# Reshaping a Nanobody Surface for a PqqD Family Protein

The target is a PqqD family protein from a Clostridiaceae bacterium.

Target sequence: MRVNQNFVLRKIRDAYIIVPLGEAIKKANGIMVLNETGAYIFEVLQEEKGFEELVSCIMREYEVPLEIAKSDASDFLEELKTFGILMEEE

Starting nanobody, with residues numbered sequentially along the chain: EVQLQASGGGLVQAGGSLRLSCAASRSLTGYSILGWYRQAPGKQRELVASISKRDIMYYPDSVKGRFAISRDNAENTVYLQMNSLKPEDTAVYYCNTKDFRGNDFWGQGTQVTVSS

This is the structural model for those sequences.
């Protein structure tokens, strides 16, 4: 799992905004705003990660139980996929 | 099945603000996405803001920096704060939610009219 390189994260004041670049600009007609946890996951996924790796990152960063980390990872991945931000992998 | 009731529309001068409310008949935590749409006469209905289960928000370029979506799960209510209103924001505004199967549930519209 990895974020499409045509999207970058910027912090503007207290908001985390995903900005499209390159050919993603042609398809983008708006902005996506993330909370702090979503921003962290976006940054972790700048490199290819498996689901278990992502869960481990969340557990270390936020010191949360496994089940909470799995739930947060799953929910955020589903939402990033829905907005077309994740690279499609087979 | 969830029922949605939108309110808070009205007449406002350009540069003004309005806050729309959408009350839900049951908990919104069971739905994947909540949104506000608008439709002006002769135009297609368009998304103006959405908020996901994990508070990921989306705004089209036409409203970015001017509109803010939020929700209050304790009140089962979704809000749309509209600032710096322009005459082109004149439309009927609808609230919407989707379940996990992709079914849409719509509220009644509320008219927003922005005068110059």
């Amino acid at each position: 799992m990895r974020v499409n390189q045509n999207f970058v994260l910027r912090k503007i004041r207290d908001a985390y905004i995903i900005v499209p670049l390159g050919e993603a600009i042609k398809k983008a007609n708006g902005i996506m705003v993330l909370n702090e946890t979503g921003a962290y996951i976006f940054e972790v996924l700048q490199e290819e990660k498996g689901f278990e790796e992502l869960v481990s990152c969340i557990m270390r960063e936020y010191e949360v139980p496994l089940e909470i980390a799995k739930s947060d990872a799953s929910d955020f991945l589903e939402e990033l996929k829905t907005f077309g931000i994740l690279m499609e992998e087979e | 099945e969830v029922q949605l009731q939108a309110s808070g529309g009205g007449l406002v001068q350009a540069g003004g603000s309005l806050r729309l409310s959408c009350a839900a008949s049951r908990s919104l935590t069971g739905y994947s996405i909540l949104g506000w749409y608008r439709q002006a006469p002769g135009k297609q209905r368009e998304l103006v803001a959405s908020i996901s289960k994990r508070d990921i928000m989306y705004y089209p370029d036409s409203v970015k920096g001017r509109f803010a979506i939020s929700r209050d799960n304790a009140e089962n209510t979704v809000y749309l704060q509209m600032n710096s209103l322009k005459p082109e924001d004149t439309a009927v505004y609808y609230c919407n939610t989707k379940d996990f199967r992709g079914n849409d549930f719509w509220g009644q519209g509320t008219q927003v009219t922005v005068s110059s």

All structures here are computed models, and every change in binding is a prediction, not a measurement.

## 1. I56W

The first swap replaces Ile56, in the nanobody's CDR2, with Trp. The new design ranks higher than the start and becomes the working design. Ile56 rests against target residues Met32, Leu34, Phe76 and Glu79. Trp56 keeps Leu34 and Phe76, adds Gly38, Ile41 and Asp75, and hydrogen-bonds to Asn35. Nearby, the binder's Arg54 gives up its hydrogen bond to Ser71 and its salt bridge with Asp75. The larger aromatic surface probably outweighs those losses.

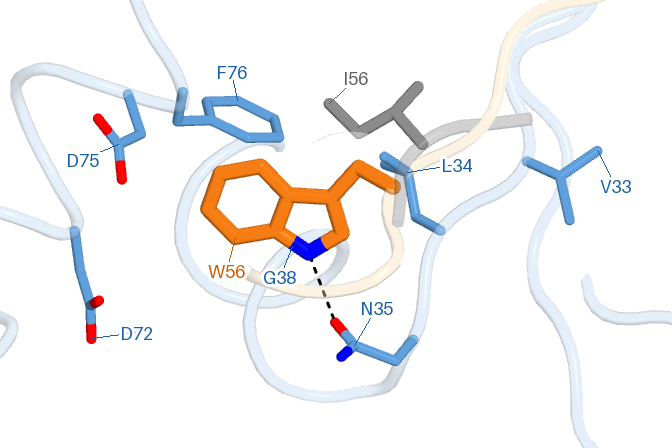
Close-up of I56W, with the old side chain in gray, the new one in orange and target residues, including Leu34, Asn35, Gly38 and Phe76, in blue. Each close-up shows one of several predicted models, with close polar atoms joined by dashes; the discussion ignores those that don't recur across predictions.

## 2. I33L

In CDR1, Ile33 of the binder becomes Leu. Predicted binding is essentially unchanged, so the working design stays as it is. Ile33 only grazes the target's Glu79, and Leu33 does the same. The two side chains are equally nonpolar and similar in size, which likely explains why so little happens.

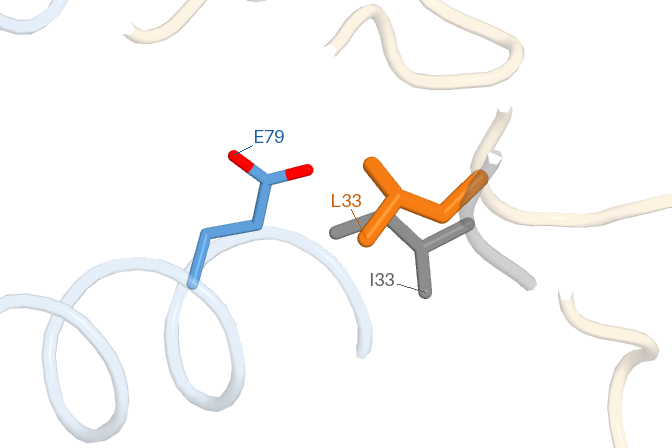
Close-up of I33L beside the target's Glu79.

## 3. Y58W and F100Y

Two swaps arrive together: Tyr58 in CDR2 becomes Trp, and Phe100 in CDR3 becomes Tyr. Predicted affinity is higher, and both are carried forward. Tyr58 lies against the target's Gly30, Ile31, Met32 and Phe83, and its side chain hydrogen-bonds to the backbone of Gly30. Trp58 loses that bond but covers the same four residues. Neither Phe100 nor Tyr100 has a lasting contact in these models. A broader aromatic surface at 58 may help, but this design cannot separate the two swaps.

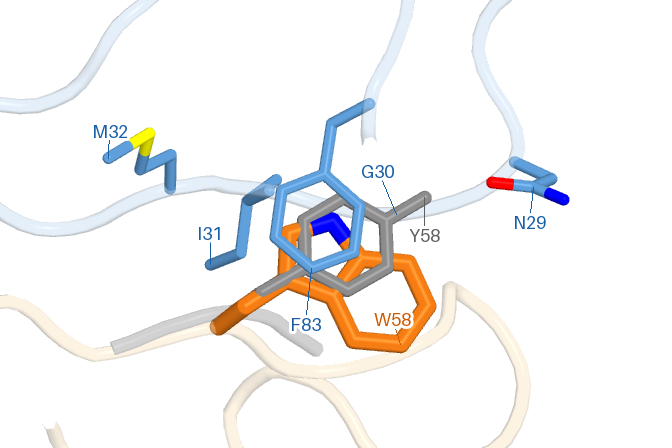
Close-up of Y58W with the target's Gly30, Ile31, Met32 and Phe83.

## 4. S50L, K53H and R54N

Three CDR2 swaps are made at once: Ser50 to Leu, Lys53 to His and Arg54 to Asn. The design ranks far lower and is set aside. Leu50 gains contact with the target's Phe83, which Ser50 hardly reaches. Lys53 had a salt bridge with Asp75 and a hydrogen bond to Ser71; His53 hydrogen-bonds to Asp72 and Asp75 instead. Arg54 had a salt bridge with Asp72, where Asn54 has only a hydrogen bond, though the backbone bond from position 54 to Asn35 survives. Trp56 also loses its contacts with Asp72 and Asp75. Weaker positive charge beside these acids is a plausible cause, but the swaps cannot be judged singly.

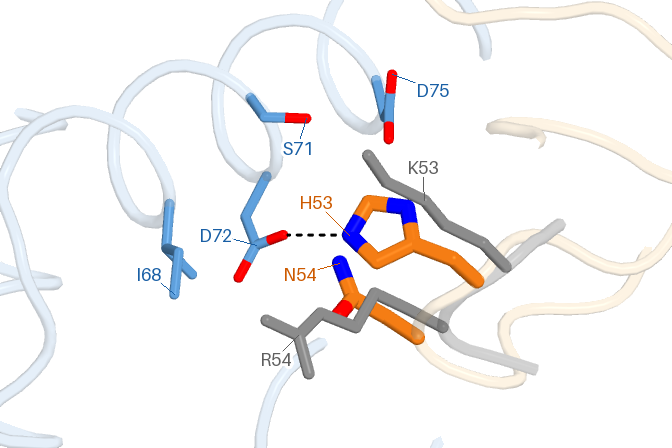
Close-up of K53H and R54N near the target's Ser71, Asp72 and Asp75.

## 5. W58M

Trp58, in the binder's CDR2, is changed to Met. This swap is expected to reduce affinity, and the working design keeps Trp58. The Trp covers Gly30, Ile31, Met32 and Phe83 of the target. Met58 still touches Met32 and Phe83 and reaches Glu79, but leaves Gly30 and Ile31. As this is a single swap, it suggests that the wide, flat aromatic ring suits this patch better than a narrow, flexible chain.

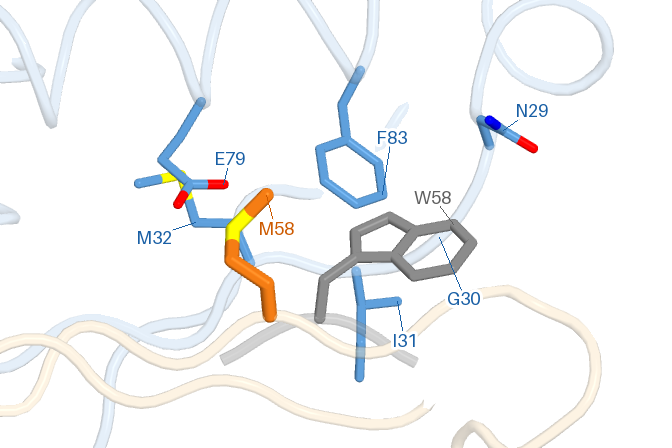
Close-up of W58M with the target's Gly30, Ile31, Met32, Glu79 and Phe83.

## 6. K53L and R54F

Here two neighboring positive residues in CDR2 turn nonpolar: Lys53 becomes Leu and Arg54 becomes Phe. Predicted binding is greatly reduced, and neither swap is kept. Leu53 makes no lasting contact, so the hydrogen bond to the target's Ser71 and the salt bridge with Asp75 both vanish. Phe54 keeps its backbone bond to Asn35 and still touches Asp72, but without Arg54's salt bridge. Trp56 loses Asp75 as well. Removing two positive charges from an acidic patch probably costs binding, though the share of each swap is unknown.

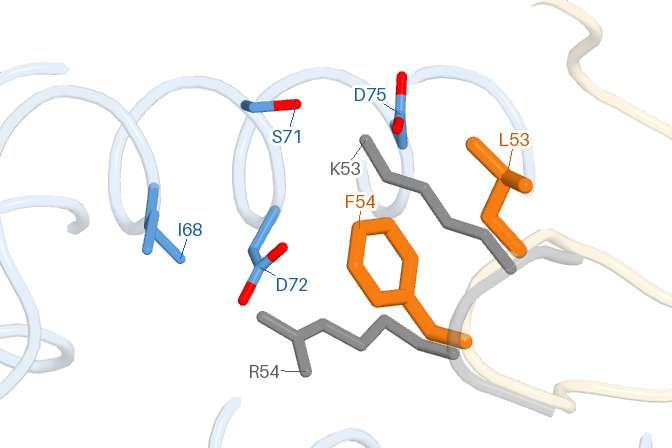
Close-up of K53L and R54F near the target's Ser71, Asp72 and Asp75.

## 7. S32K and R54E

Ser32 in CDR1 becomes Lys, while Arg54 in CDR2 becomes Glu. The pair ranks far higher, and this is the new working design. Ser32 has no lasting contact; Lys32 forms a salt bridge with the target's Glu78. Glu54 keeps the backbone bond to Asn35 and touches Asp75, but it gives up Arg54's salt bridge and puts a negative charge near Asp72 and Asp75. Elsewhere, Tyr100 now contacts and hydrogen-bonds to Asp75, while Lys53 loses its bond to Ser71. The new salt bridge is a likely contributor; the contacts do not show why Glu54 is tolerated.

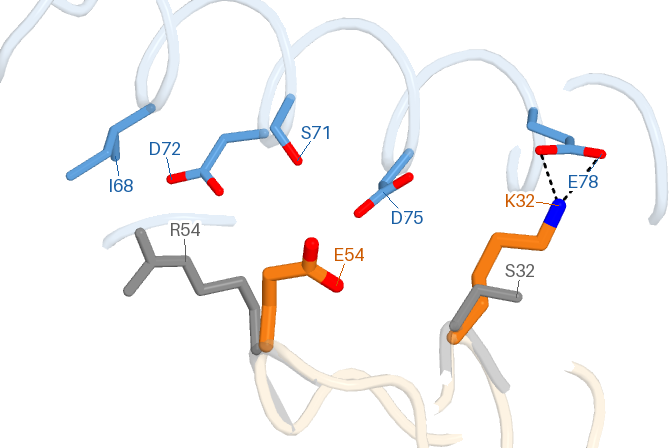
Close-up of S32K and R54E with the target's Asp72, Asp75 and Glu78.

## 8. S50I and E54M

Two more CDR2 swaps are paired: Ser50 to Ile and Glu54 to Met. Predicted affinity is far lower, so the working design is unchanged. Ile50 makes firm contact with the target's Phe83, and Met54 reaches Asp72, Asp75 and Phe76 while keeping the backbone bond to Asn35. Against these gains, only Trp56's contact with Asp75 is lost. The contacts do not account for so large a drop, and the pairing hides which swap is responsible.

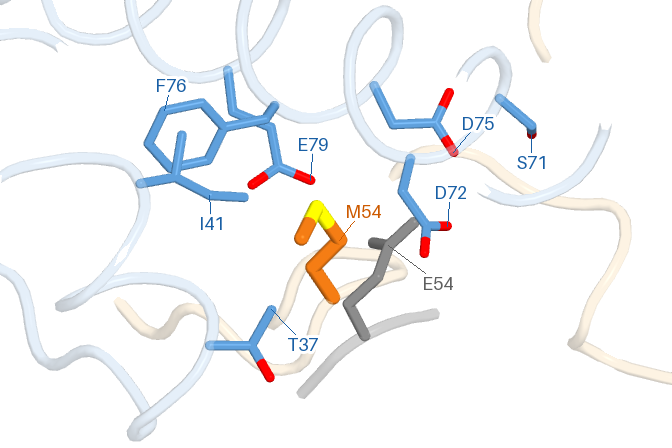
Close-up of E54M with the target's Asp72, Asp75 and Phe76.

## 9. I33H and W56S

Ile33 in CDR1 becomes His, and Trp56 in CDR2 becomes Ser. The design ranks far lower and goes no further. His33 gains a hydrogen bond to the target's Glu79. Trp56, however, had covered Leu34, Gly38, Ile41, Asp72, Asp75 and Phe76 and bonded to Asn35; Ser56 merely brushes Val33, Leu34 and Glu79. Tyr100 also loses its packing against Asp75. Losing so much aromatic surface is the likelier cause, although the two swaps are not separated.

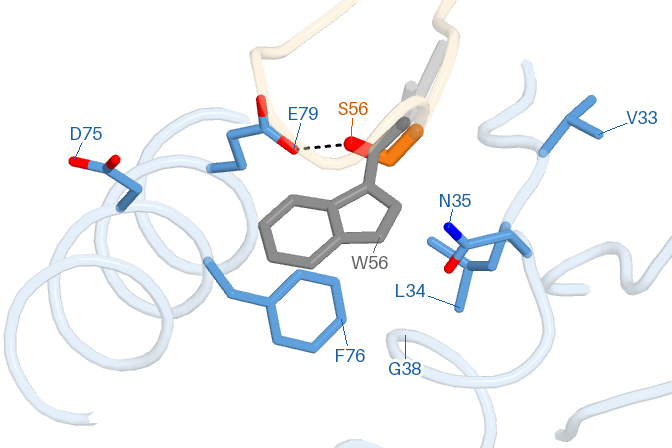
Close-up of W56S with the target's Leu34, Asn35, Gly38 and Phe76.

## 10. W56F

This time Trp56 alone changes, to Phe, another aromatic residue. Predicted binding is again greatly reduced, and Trp56 stays. Phe56 still touches the target's Leu34, Gly38 and Phe76, and packs against Asn35, but it loses the hydrogen bond there along with Ile41, Asp72 and Asp75. Tyr100 no longer packs against Asp75. Being aromatic is apparently not enough here; the smaller ring seems to fill the site less well.

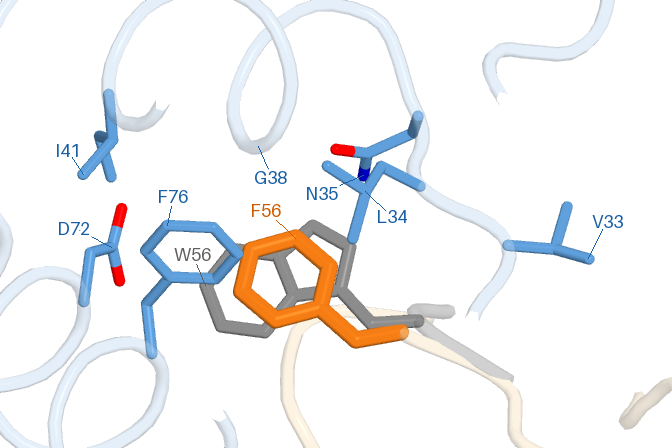
Close-up of W56F with the target's Leu34, Asn35, Gly38, Ile41 and Phe76.

## 11. W56L and Y59W

In CDR2, Trp56 becomes Leu and Tyr59 becomes Trp. This pair is expected to reduce affinity sharply, and the working design remains. Before the swaps, Trp56 fills its broad site and Tyr59 lies on the target's Ile31 and Val33, with a backbone-to-backbone bond to Ile31. Afterwards the model gives no reliable placement for the binder, so new contacts cannot be described. Loss of the large Trp56 ring may matter, but the effect of Trp59 remains unknown.

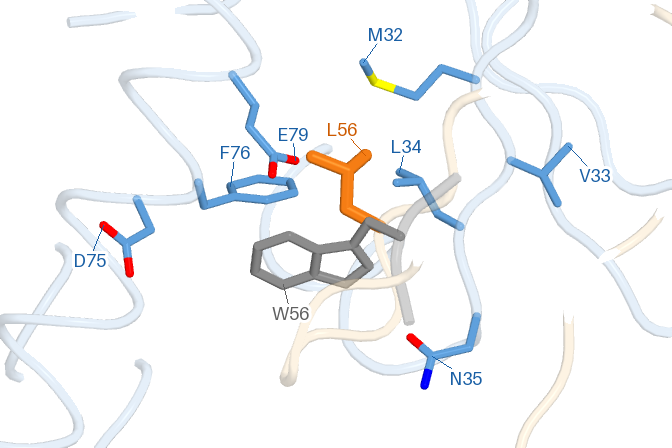
Close-up of W56L with the target's Leu34, Asn35, Asp75 and Phe76.

## 12. L34N, S52T and M57K

Three swaps come together: Leu34 in CDR1 to Asn, and, in CDR2, Ser52 to Thr and Met57 to Lys. The design ranks higher and becomes the working design. Position 34 has no lasting target contact before or after. Thr52 packs against the target's Glu79, which Ser52 did not. Lys57 keeps the backbone pairing with Val33 but loses Met57's side-chain packing there. Lys53 regains its hydrogen bond to Ser71. Thr52's slightly larger side chain may help, but no single swap can claim the gain.

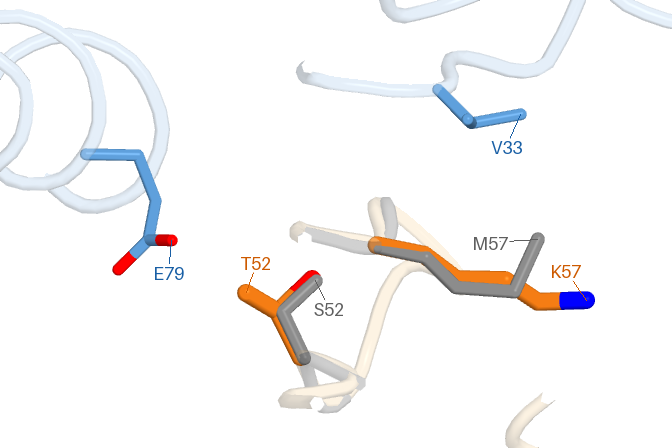
Close-up of S52T and M57K with the target's Val33 and Glu79.

## 13. W56D

Trp56 is swapped for Asp, a small, negatively charged residue. Predicted affinity is far lower, and the swap is dropped. Trp56 had contacts across Leu34, Gly38, Ile41, Asp72, Asp75 and Phe76 of the target, plus its bond to Asn35. With Asp56, no dependable placement emerges. Asp offers little surface and brings negative charge towards the target's own acids, a likely double disadvantage.

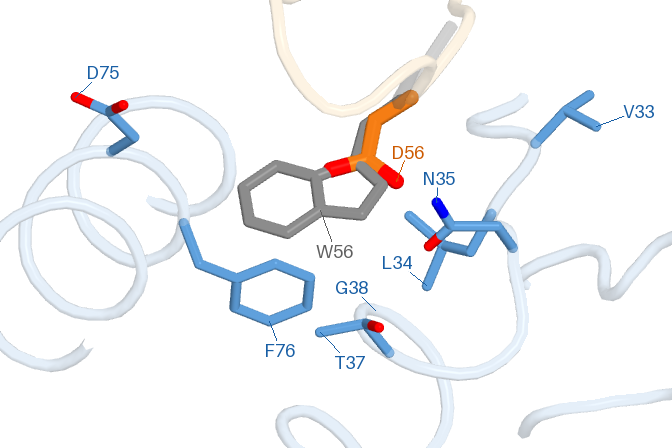
W56D laid onto the earlier design's pose, near the target's Leu34, Asn35, Gly38, Asp75 and Phe76.

## 14. K32I

Lys32, in CDR1, becomes Ile. The design ranks far lower, so Lys32 is retained. Its salt bridge with the target's Glu78 disappears, and Ile32 finds no lasting contact in exchange. Tyr100 also loses both its hydrogen bond to Asp75 and its packing there. This single swap supports the inference that positive charge at position 32 matters.

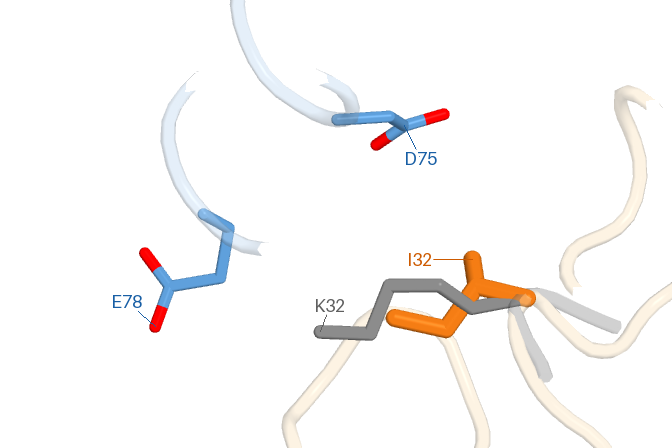
Close-up of K32I with the target's Asp75 and Glu78.

## 15. Y59F

Tyr59 in CDR2 loses only its hydroxyl group on becoming Phe. Predicted binding is about the same, and the working design keeps Tyr59. Both residues pack against the target's Ile31 and Val33, and both keep the backbone pairing with Ile31. The hydroxyl, which has no recorded contact, probably adds little.

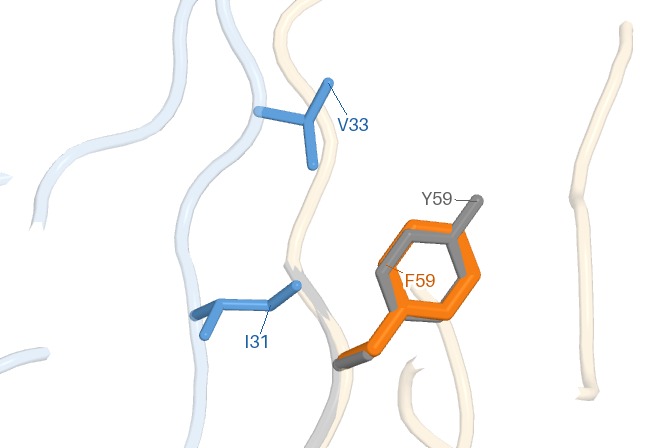
Close-up of Y59F with the target's Ile31 and Val33.

## 16. K53E

Lys53 in CDR2 becomes Glu, reversing its charge. Predicted binding is reduced, and the swap is not adopted. Lys53's hydrogen bond to the target's Ser71 is lost, and Glu53 makes no lasting contact. Negative charge near Asp72 and Asp75 is probably unfavorable at this position.

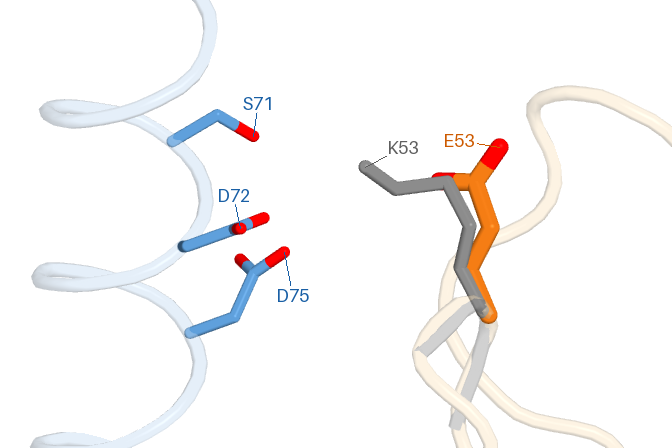
Close-up of K53E with the target's Ser71, Asp72 and Asp75.

## What this target wants from a binder

The best design overall is the one reached in design 12, and it ranks far higher than the start.

Final sequence: EVQLQASGGGLVQAGGSLRLSCAASRSLTGYKINGWYRQAPGKQRELVASITKEDWKWYPDSVKGRFAISRDNAENTVYLQMNSLKPEDTAVYYCNTKDYRGNDFWGQGTQVTVSS

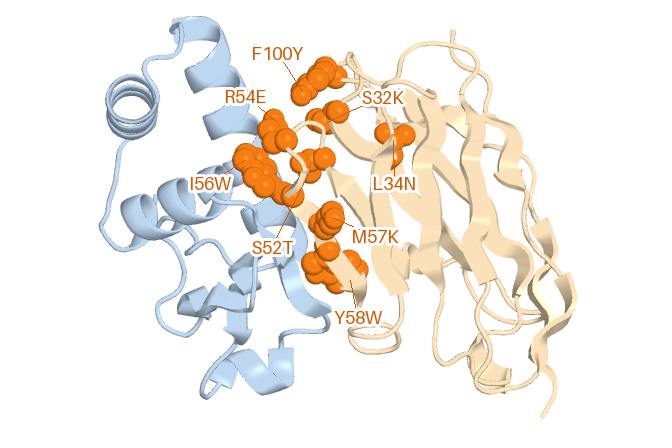
The whole final complex, with the target in pale blue, the binder in pale orange and the side chains that differ from the start as orange spheres.

The predictions favor a large aromatic anchor at binder position 56. Trp beats Ile, Phe and Asp there in single swaps, and designs with Ser or Leu also fall, though those carry a second swap. Position 58 favors Trp over Met; its advantage over Tyr is less certain because F100Y came with it. At 59, Tyr and Phe serve equally well against Ile31 and Val33.

Charge needs matching residue by residue. Lys32 suits the target's Glu78, and Ile there is much poorer. Lys53 is preferred to Glu near Ser71, Asp72 and Asp75; Leu and His appear only in losing combinations. Glu54 belongs to a strongly improved pair, but its own value is unproven, so it is no license to add acids nearby.

Backbone pairing from positions 57, 59 and 61 to Val33, Ile31 and Asn29 runs along the target's edge and is worth preserving. The benefit of Asn34, Thr52 and Lys57 is known only for the three together.

The predictions advise against shrinking Trp56, placing an acid at 53 or 56, or removing the positive charge at 32. Larger nonpolar residues at 50 call for caution: both designs carrying them rank far lower despite added contact with Phe83, but other swaps came with them.